The target is a PepSY domain-containing protein from Rhizobiaceae, and the binder is a nanobody. Residues are numbered straight along each chain.

Target: MPATRILASGAMLAALASPALADEINMTPAITKTLTAAIRANDFECPVAKMAWTKEPTARGSIFKVRCGPDDGTGDVFVFAYRVTLTPSERLIVEEWE
Starting nanobody: QVQLVESGGGLVQTGGSLRLSCAASGRTGSIYLMGWFRQAPGKEREFVSSIRTIDGATFYANSVKGRFTISRDNAKNTVYLQMNSLKAEDTAVYYCAAAQLLPGDRPNPEFYQYWGQGTQVTVSS

Predicted starting complex, target first:
């Protein structure tokens, strides 16, 4: 599916950084590889994971909202997202974000 | 968006003790794992210890088990490394590290997204 990145300017980022969603994930190469691999292993479309957000971890797990996009070196993301759950046993479970 | 600042390094004799501190600031709420790595001159950075934020579970490299203790003060977003029975081989720069997502391989430094500047620990005989 084609994807559209939602861009915010620095000033809009500060306004959007108010607490609607928690913390943006620092998408290092290792984190990118891990999320991409987990999503693809569950037969979901993810050329590459590009952005992710999370809230405070809990004893029941951590939930990540992940947006994938084309593997083209851009910031473009698909309009759909995935729920990746890090379980208390430290496994990754992938679902469509609902 | 997370900053880590270490303190407590210094010079100590073999058999002595030091306590390292790592204060986290910024958007720390999403941190899943905090820990310590160390790097001696000419060697690769190696895992020392980590603590899981959700339940305080601790993990140690075999070379430091029984001598080092990691702990966390939730109110201050601060992690400590109590180092006892220090040996010459413990001489290194100690780095605080933090991760938002567990990659499954705790000793692999590539999975830690935030790093402090390092604090020197020197153990002399």
């Amino acid at each position: 599916m084609p994807a559209t990145r939602i861009l915010a300017s620095g000033a809009m980022l500060a306004a959007l950084a108010s607490p609607a969603l928690a913390d943006e994930i620092n998408m290092t190469p290792a984190i990118t590889k891990t999320l991409t691999a987990a999503i693809r292993a569950n037969d979901f479309e993810c050329p590459v994971a590009k952005m992710a957000w999370t809230k405070e971890p809990t004893a029941r797990g951590s939930i990540f909202k992940v947006r994938c996009g084309p593997d083209d070196g851009t910031g473009d993301v698909f309009v759909f997202a995935y729920r990746v759950t890090l379980t208390p046993s430290e496994r990754l479970i992938v679902e469509e974000w609902e | 968006q997370v900053q880590l600042v270490e303190s407590g390094g210094g010079l100590v004799q073999t058999g002595g003790s030091l306590r390292l501190s790592c204060a986290a600031s910024g958007r720390t709420g999403s941190i899943y794992l905090m820990g310590w790595f160390r790097q001696a001159p000419g060697k690769e950075r190696e895992f020392v210890s980590s603590i899981r934020t959700i339940d305080g579970a601790t993990f140690y490299a075999n070379s430091v088990k029984g001598r080092f203790t990691i702990s966390r003060d939730n109110a201050k977003n601060t992690v400590y490394l109590q180092m006892n029975s220090l040996k010459a081989e413990d001489t290194a720069v100690y780095y605080c590290a933090a991760a938002q997502l567990l990659p499954g391989d705790r000793p692999n430094p590539e999975f830690y997204q935030y790093w402090g500047q390092g604090t020197q620990v020197t153990v002399s005989s």

Every structure here is modelled, and every effect on binding is a computational call based on how well a structure prediction model rated the interface; nothing has been measured.

Q: The first step makes two swaps in CDR3, the nanobody's third binding loop: Gln100Val and Glu110Met. The side chain of Gln100 hydrogen-bonds to the backbone of the target's Glu24 and Asn26 and rests against Ile25, while Glu110 only grazes the target's Thr28 and Ala30. True or false: relative to the template, here the starting design, the pair is predicted to favor binding.

A: False; it is predicted to disfavor binding, and by a lot. The model no longer settles on one way to dock, so there are no new contacts to read. A likely factor is that nonpolar valine can't make glutamine's side-chain hydrogen bonds, but the two swaps came together. The template stays.

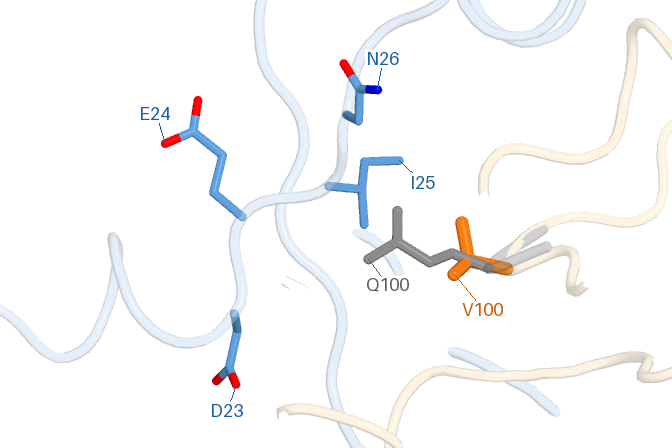
Gln100Val beside the target's Asp23, Glu24, Ile25 and Asn26, with the old side chain in gray, the new one in orange and the target's residues in blue. Throughout, dashed lines are the polar contacts of just the one model drawn; the text counts only contacts that most of the models share.

Q: Next come Phe111His and Tyr114Leu, both in CDR3. Phe111 sits against the target's Ala30, and Tyr114 against its Asn26. Pick the right word for this variant's predicted binding: stronger or weaker?

A: Weaker, by a large margin. Again the model finds no dependable docking. Histidine is smaller and more polar than phenylalanine, which may suit Ala30 less well, though Tyr114Leu could share the blame. The template is unchanged.

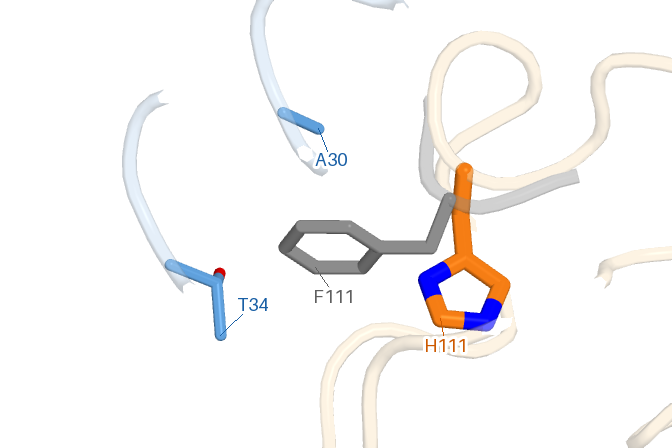
Phe111His near the target's Ala30 and Thr34.

Q: This step pairs Arg52Lys in CDR2 with Leu101Phe in CDR3. Arg52 forms a salt bridge with the target's Glu90, and Leu101 touches the target's Ile31, Leu35 and Phe64. Is the double swap predicted to enhance binding?

A: Yes, binding is predicted to improve plainly, and both swaps join the template. Phe101 keeps all three of its neighbors and adds the target's Thr34 and Leu92. Lys52 now hydrogen-bonds to the backbone of the target's Pro88 instead of pairing with Glu90. The larger aromatic ring probably covers more of this greasy patch, but the lysine's share can't be separated out.

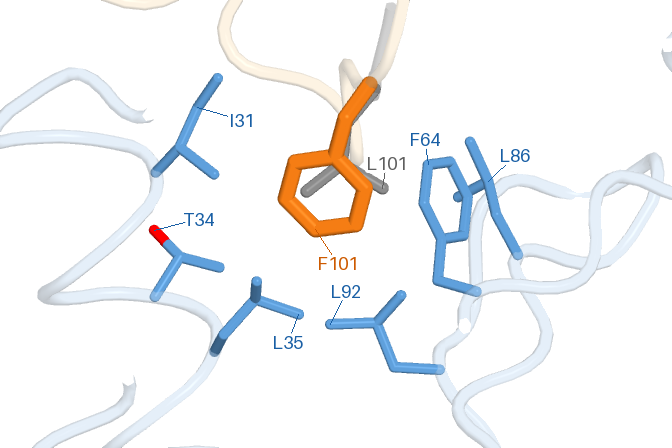
Leu101Phe among the target's Ile31, Thr34, Leu35, Phe64, Leu86 and Leu92.

Q: Two CDR3 prolines change: Pro103Val and Pro109Thr. Pro103 touches the target's Leu92, and Pro109 has no steady target contact. True or false: the pair is predicted to strengthen binding.

A: True, predicted binding improves plainly, and both swaps are carried forward. Yet Val103 touches the same Leu92, and Thr109 still has no steady partner. Elsewhere, Ile54 regains the target's Pro57 and the Gln100 side chain regains its hydrogen bond to the backbone of Glu24. The contacts don't show why either swap would help.

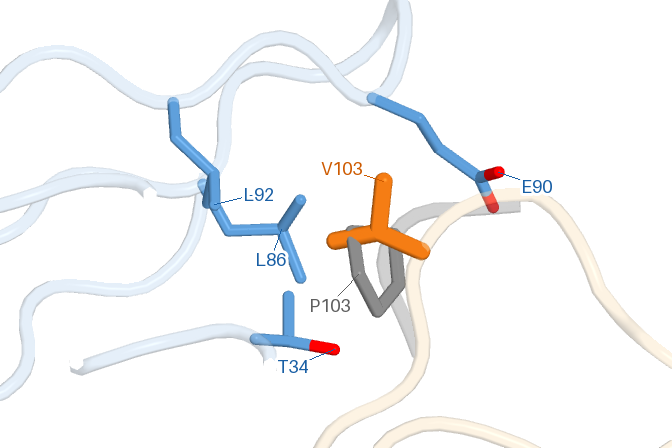
Pro103Val near the target's Thr34, Leu86, Glu90 and Leu92.

Q: Now Ser30Thr in CDR1 joins Phe101Arg in CDR3. Ser30 hydrogen-bonds to the target's Asp23, and Phe101 lies against Ile31, Thr34, Leu35, Phe64 and Leu92. Is this variant a predicted improvement over the template?

A: No, it's a large predicted step backward, with no docking the model can trust. A charged arginine is probably a poor match for such a greasy set of neighbors, though Ser30Thr came along too. The template holds.

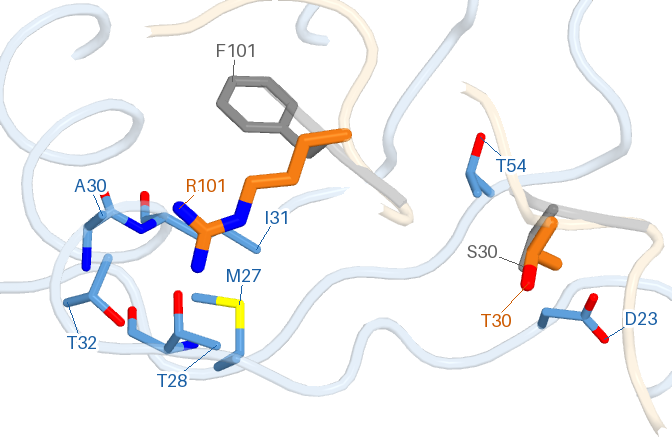
Ser30Thr and Phe101Arg, laid onto the template's pose, near the target's Asp23, Met27, Thr28, Ala30, Ile31, Thr32 and Thr54.

Q: Val103Pro and Phe111Leu are both in CDR3. Val103 touches the target's Leu92; Phe111 touches its Ala30 and Ile31. True or false: relative to the template, the pair is predicted to favor binding.

A: False; it is predicted to disfavor binding, plainly though not drastically. Pro103 keeps Leu92, while Leu111 keeps Ala30 but loses Ile31. Leucine has no aromatic ring and may simply cover less here, but restoring the proline could matter as well. Neither swap is kept.

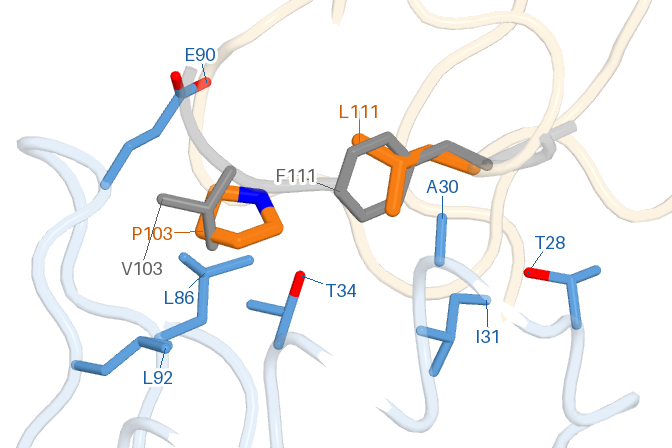
Phe111Leu and Val103Pro near the target's Thr28, Ala30, Ile31, Thr34, Leu86, Glu90 and Leu92.

Q: Phe101Asp comes with Gly104Ser, also in CDR3. Phe101 has its five mostly greasy neighbors, and the backbone of Gly104 hydrogen-bonds to the target's Glu90. Is the predicted binding stronger or weaker?

A: Weaker, by a large margin, and the docked pose is lost. Aspartate is small and negatively charged, so it probably can't replace phenylalanine's greasy contacts. Gly104Ser may contribute. The template stays put.

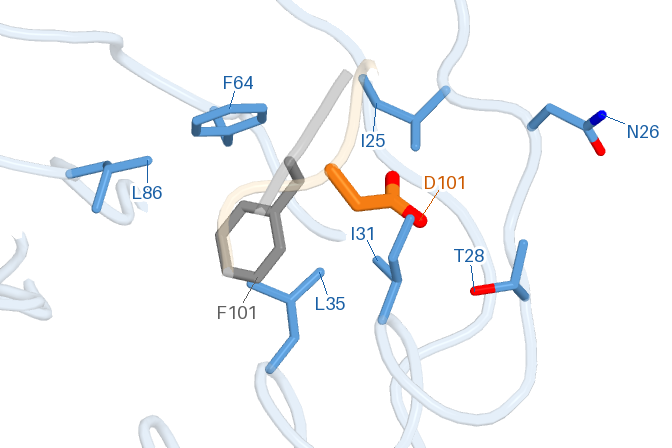
Phe101Asp, laid onto the template's pose, near the target's Ile25, Asn26, Thr28, Ile31, Leu35, Phe64 and Leu86.

Q: Phe101Trp keeps an aromatic side chain at 101, and Gln113Lys changes a second CDR3 position. The side chain of Gln113 hydrogen-bonds to the backbone of the target's Asn26, and the residue also touches Thr28 and Ile31. Does the pair enhance predicted binding?

A: No, it reduces it sharply, and no reliable docking emerges. Tryptophan is also aromatic, so its extra bulk may be the trouble, or lysine's charge at 113 may be. The two can't be told apart, and the template is kept.

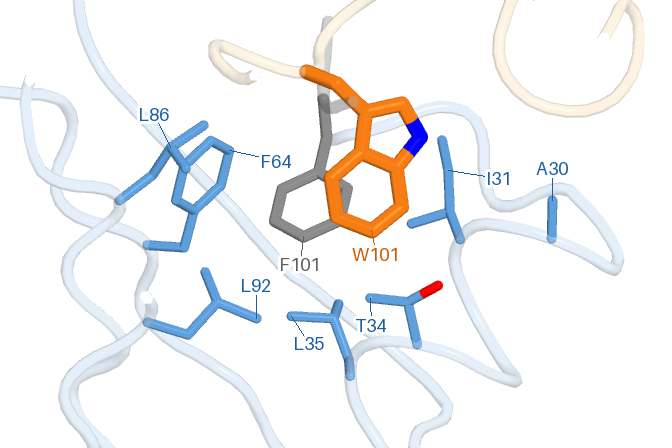
Phe101Trp, laid onto the template's pose, near the target's Ala30, Ile31, Thr34, Leu35, Phe64, Leu86 and Leu92.

Q: Glu110Thr and Gln113Leu are neighbors in CDR3. The backbone of Glu110 hydrogen-bonds to the target's Thr28, and Gln113 has the contacts just described. True or false: this double swap is predicted to strengthen binding.

A: False; binding is predicted to get much weaker, with the pose unresolved. Leucine can't make the side-chain hydrogen bond that glutamine offers Asn26, a plausible cause, but Glu110Thr isn't ruled out. Nothing changes in the template.

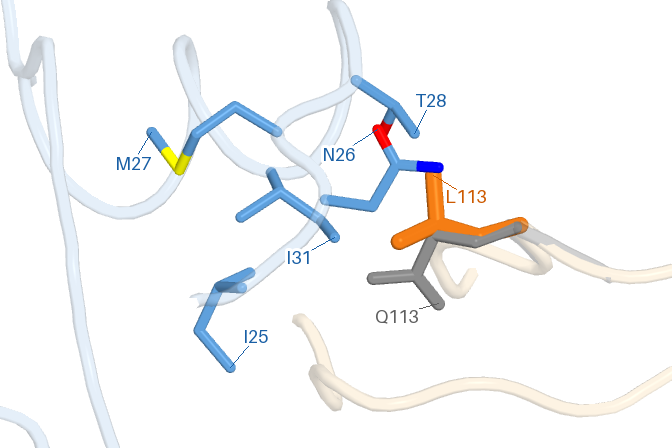
Gln113Leu, laid onto the template's pose, near the target's Ile25, Asn26, Met27, Thr28 and Ile31.

Q: Phe101Tyr is a small change, adding one hydroxyl to the ring. With it comes Leu102Gln, next door in CDR3, where Leu102 only brushes the target's Leu86 and Glu90. Is this variant a predicted improvement over the template?

A: No, it's a big predicted step backward, and the model again can't place the binder. The added polar group may sit badly among Phe101's greasy neighbors, though Leu102Gln muddies the reading. The template survives.

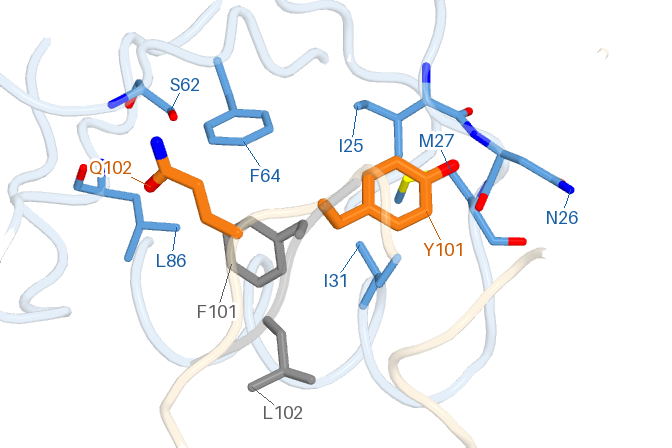
Phe101Tyr and Leu102Gln, laid onto the template's pose, near the target's Ile25, Asn26, Met27, Ile31, Ser62, Phe64 and Leu86.

Q: Ile54Ser in CDR2 is paired with Glu110Tyr in CDR3. Ile54 touches the target's Pro57 and Thr58, and the Glu110 backbone hydrogen-bonds to Thr28. True or false: relative to the template, the pair is predicted to favor binding.

A: False; it is predicted to disfavor binding strongly. Ser54 still touches Pro57 and Thr58, while Tyr110 has no steady target contact. Serine offers less greasy surface, and tyrosine is much bulkier than glutamate; either could be responsible. Both are dropped.

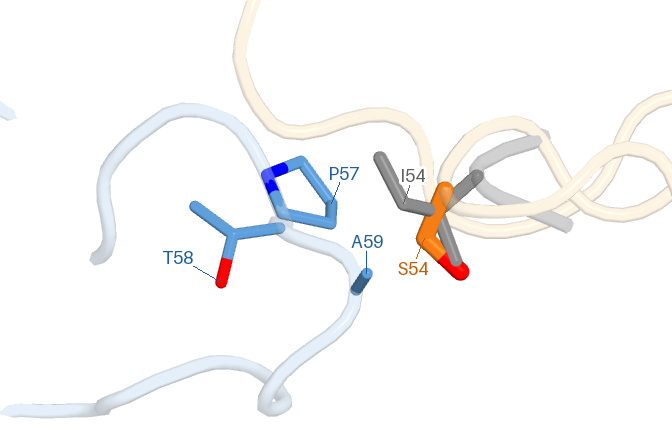
Ile54Ser near the target's Pro57, Thr58 and Ala59.

Q: Gln100Ile and Glu110Leu put two greasy side chains into CDR3. Gln100 still hydrogen-bonds through its side chain to the backbone of Glu24 and Asn26, and Glu110 through its own backbone to Thr28. Stronger or weaker predicted binding?

A: Weaker, by a wide margin, with no settled pose. Isoleucine, like valine earlier, can't supply glutamine's side-chain hydrogen bonds, which is a likely factor, but position 110 changed here too. The template remains.

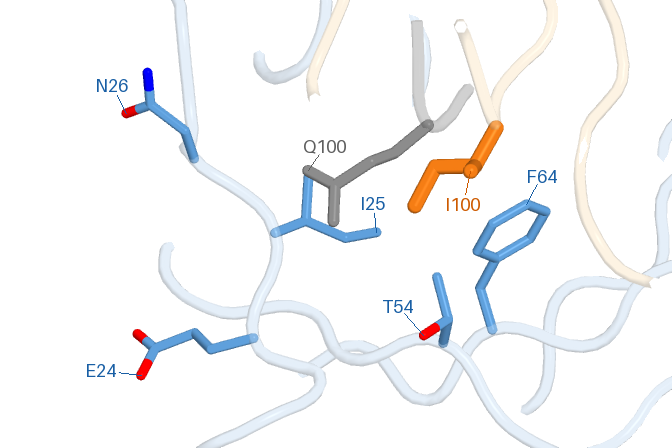
Gln100Ile near the target's Glu24, Ile25, Asn26, Thr54 and Phe64.

Q: Gly29Ala in CDR1 and Leu102Tyr in CDR3 both alter residues at the interface's margins. Gly29 lightly meets the target's Asp23, Glu56 and Pro57; Leu102 brushes Leu86 and Glu90. Does the pair enhance predicted binding?

A: Yes, predicted binding is plainly better, and both swaps enter the template. Their own contacts stay slight. Arg27 now touches Asp23 and Ile54 reaches Pro88, while hydrogen bonds from Gln100 to Glu24 and from Gly104 to Glu90 disappear. With gains and losses mixed, the contacts don't explain the result.

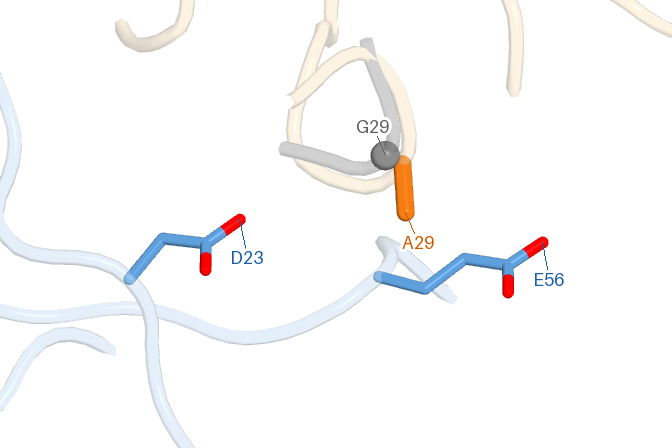
Gly29Ala near the target's Asp23 and Glu56.

Q: Gln100Val returns, this time with Phe111Asn. The Gln100 side chain now hydrogen-bonds to the Asn26 backbone and touches Ile25; Phe111 touches Ala30, Ile31 and Thr34. True or false: the pair is predicted to strengthen binding.

A: False; binding is predicted to become much weaker, and the pose dissolves. Both swaps look costly on chemistry alone: valine loses a side-chain hydrogen bond, and asparagine is polar and lacks an aromatic ring. Their shares remain unknown, and the template is unaltered.

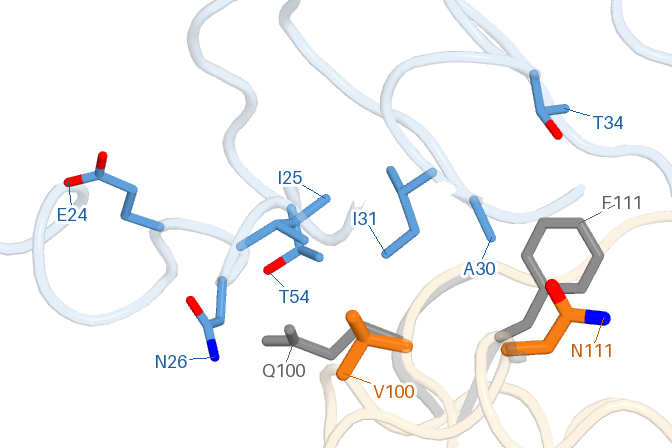
Gln100Val and Phe111Asn near the target's Glu24, Ile25, Asn26, Ala30, Ile31, Thr34 and Thr54.

Q: Glu110Met and Gln113Ser revisit two CDR3 positions. Glu110 offers its backbone to Thr28, and Gln113 bonds to the Asn26 backbone while touching Thr28 and Ile31. Is this variant a predicted improvement over the template?

A: No, it's a large predicted step backward, without a dependable pose. Serine is polar but much shorter than glutamine, so it may not reach the same partners; methionine at 110 is the other suspect. Neither is retained.

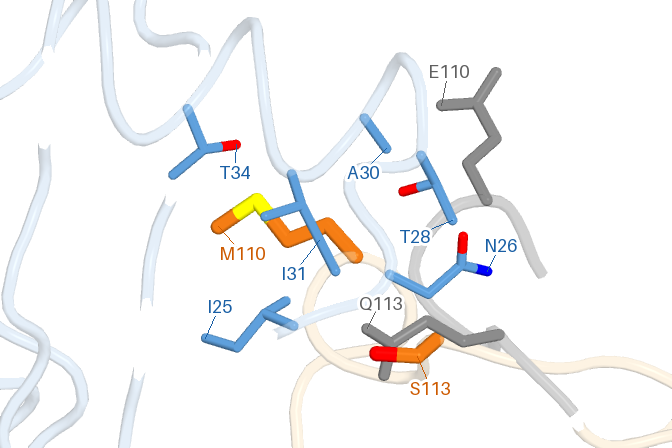
Gln113Ser and Glu110Met near the target's Ile25, Asn26, Thr28, Ala30, Ile31 and Thr34.

Q: Tyr32Trp in CDR1 is joined by Tyr102Phe in CDR3. Tyr32 touches the target's Leu86 and Glu90 and hydrogen-bonds to Glu90; Tyr102 only brushes that same pair. True or false: relative to the template, this variant is predicted to favor binding.

A: False; predicted binding is about unaffected. Trp32 keeps its hydrogen bond to Glu90 and spreads over Pro57, Gly61, Ser62, Leu86, Thr87 and Pro88, while Phe102 still just brushes its neighbors. Ile54 loses Thr58, which may offset a little, but more contact clearly doesn't guarantee a better prediction. The template stays.

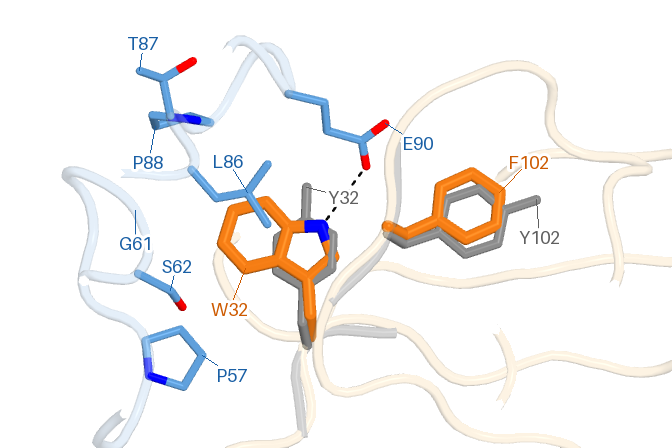
Tyr32Trp and Tyr102Phe near the target's Pro57, Gly61, Ser62, Leu86, Thr87, Pro88 and Glu90.

Q: Glu110Ser and Phe111Tyr sit side by side in CDR3. Glu110 hydrogen-bonds through its backbone to Thr28, and Phe111 touches Ala30, Ile31 and Thr34. Stronger or weaker predicted binding?

A: Neither; about equal. Tyr111 keeps all three neighbors and adds a hydrogen bond to Thr34, whereas Ser110 only grazes Thr28 and Ala30. Keeping the aromatic ring probably helps position 111 tolerate the change. The template isn't replaced.

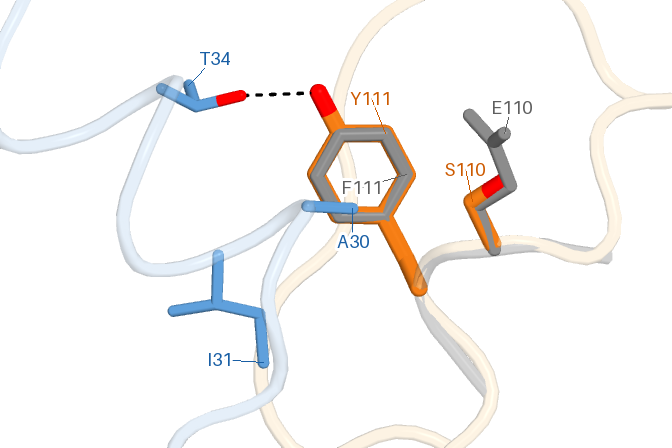
Phe111Tyr and Glu110Ser near the target's Ala30, Ile31 and Thr34.

Q: Ser30Val in CDR1 goes with Ile54Thr in CDR2. Ser30 hydrogen-bonds to Asp23, and Ile54 touches Pro57, Thr58 and Pro88. Does this variant enhance predicted binding?

A: No, predicted binding is essentially unaltered. Val30 gives up the hydrogen bond but touches Asp23, Thr54 and Lys55; Thr54 of the nanobody keeps Pro57 and Thr58 but loses Pro88. The new contacts may make up for the lost ones. The template carries on.

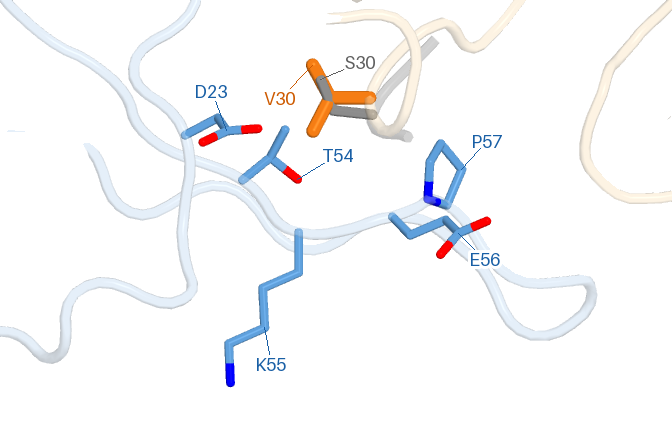
Ser30Val near the target's Asp23, Thr54, Lys55, Glu56 and Pro57.

Q: Arg27Glu in CDR1 and Arg106Pro in CDR3 each remove a positive charge. Arg27 lies against the target's Asp23, and Arg106 forms a salt bridge with its Glu90. True or false: the pair is predicted to strengthen binding.

A: False; binding is predicted to get much weaker. Glu27 puts a negative charge close to Asp23, and Pro106 has no steady contact. Tyr32 also loses Glu90, and Val103 loses Leu92. Losing positive charge opposite acidic residues is the likely reason, though the two sites aren't separated. Both swaps are rejected.

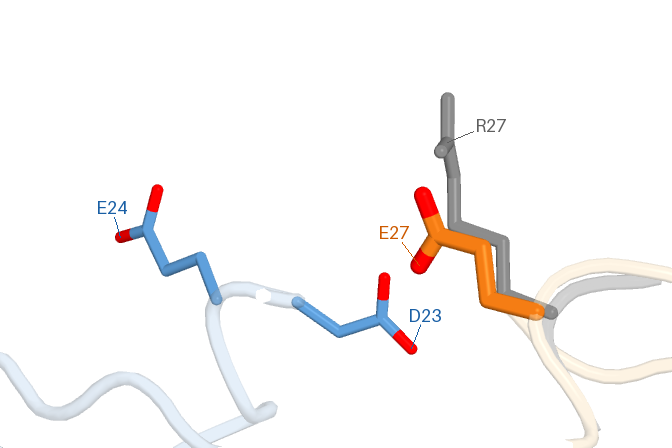
Arg27Glu near the target's Asp23 and Glu24.

The best design is therefore the template set by the Gly29Ala and Leu102Tyr step. It carries those two plus Arg52Lys, Leu101Phe, Pro103Val and Pro109Thr, and is predicted to bind far better than the starting nanobody.

Final nanobody: QVQLVESGGGLVQTGGSLRLSCAASGRTASIYLMGWFRQAPGKEREFVSSIKTIDGATFYANSVKGRFTISRDNAKNTVYLQMNSLKAEDTAVYYCAAAQFYVGDRPNTEFYQYWGQGTQVTVSS

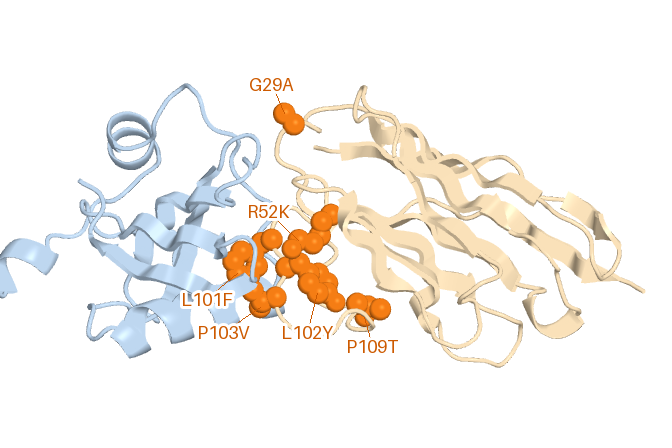
The whole final complex, with the target in pale blue, the nanobody in pale orange and the side chains that differ from the start as orange spheres.

What does this target want from a binder? The predictions favor phenylalanine at 101, set against Ile31, Thr34, Leu35, Phe64 and Leu92. Arginine, aspartate, tryptophan and tyrosine all fared far worse there, each alongside another swap. Position 111 seems to want a ring as well: phenylalanine or tyrosine, rather than histidine, leucine or asparagine.

At 100 and 113, glutamine is the safe choice, since its side chain reaches the target's backbone around Asn26. Every replacement tried came with a large predicted loss, but never alone. Position 110 is murkier: serine was tolerated beside Tyr111, while methionine, threonine, tyrosine and leucine appeared only in failing pairs.

Around the acidic Asp23 and Glu90, positive charge at 27 and 106 looks worth keeping, and lysine serves at 52, where the final model shows it pairing with Glu90. Positions 30, 32, 54 and 102 look more forgiving, as each accepted at least one swap at little predicted cost. Above all, avoid charge in the greasy patch around 101, and avoid trading away the glutamines.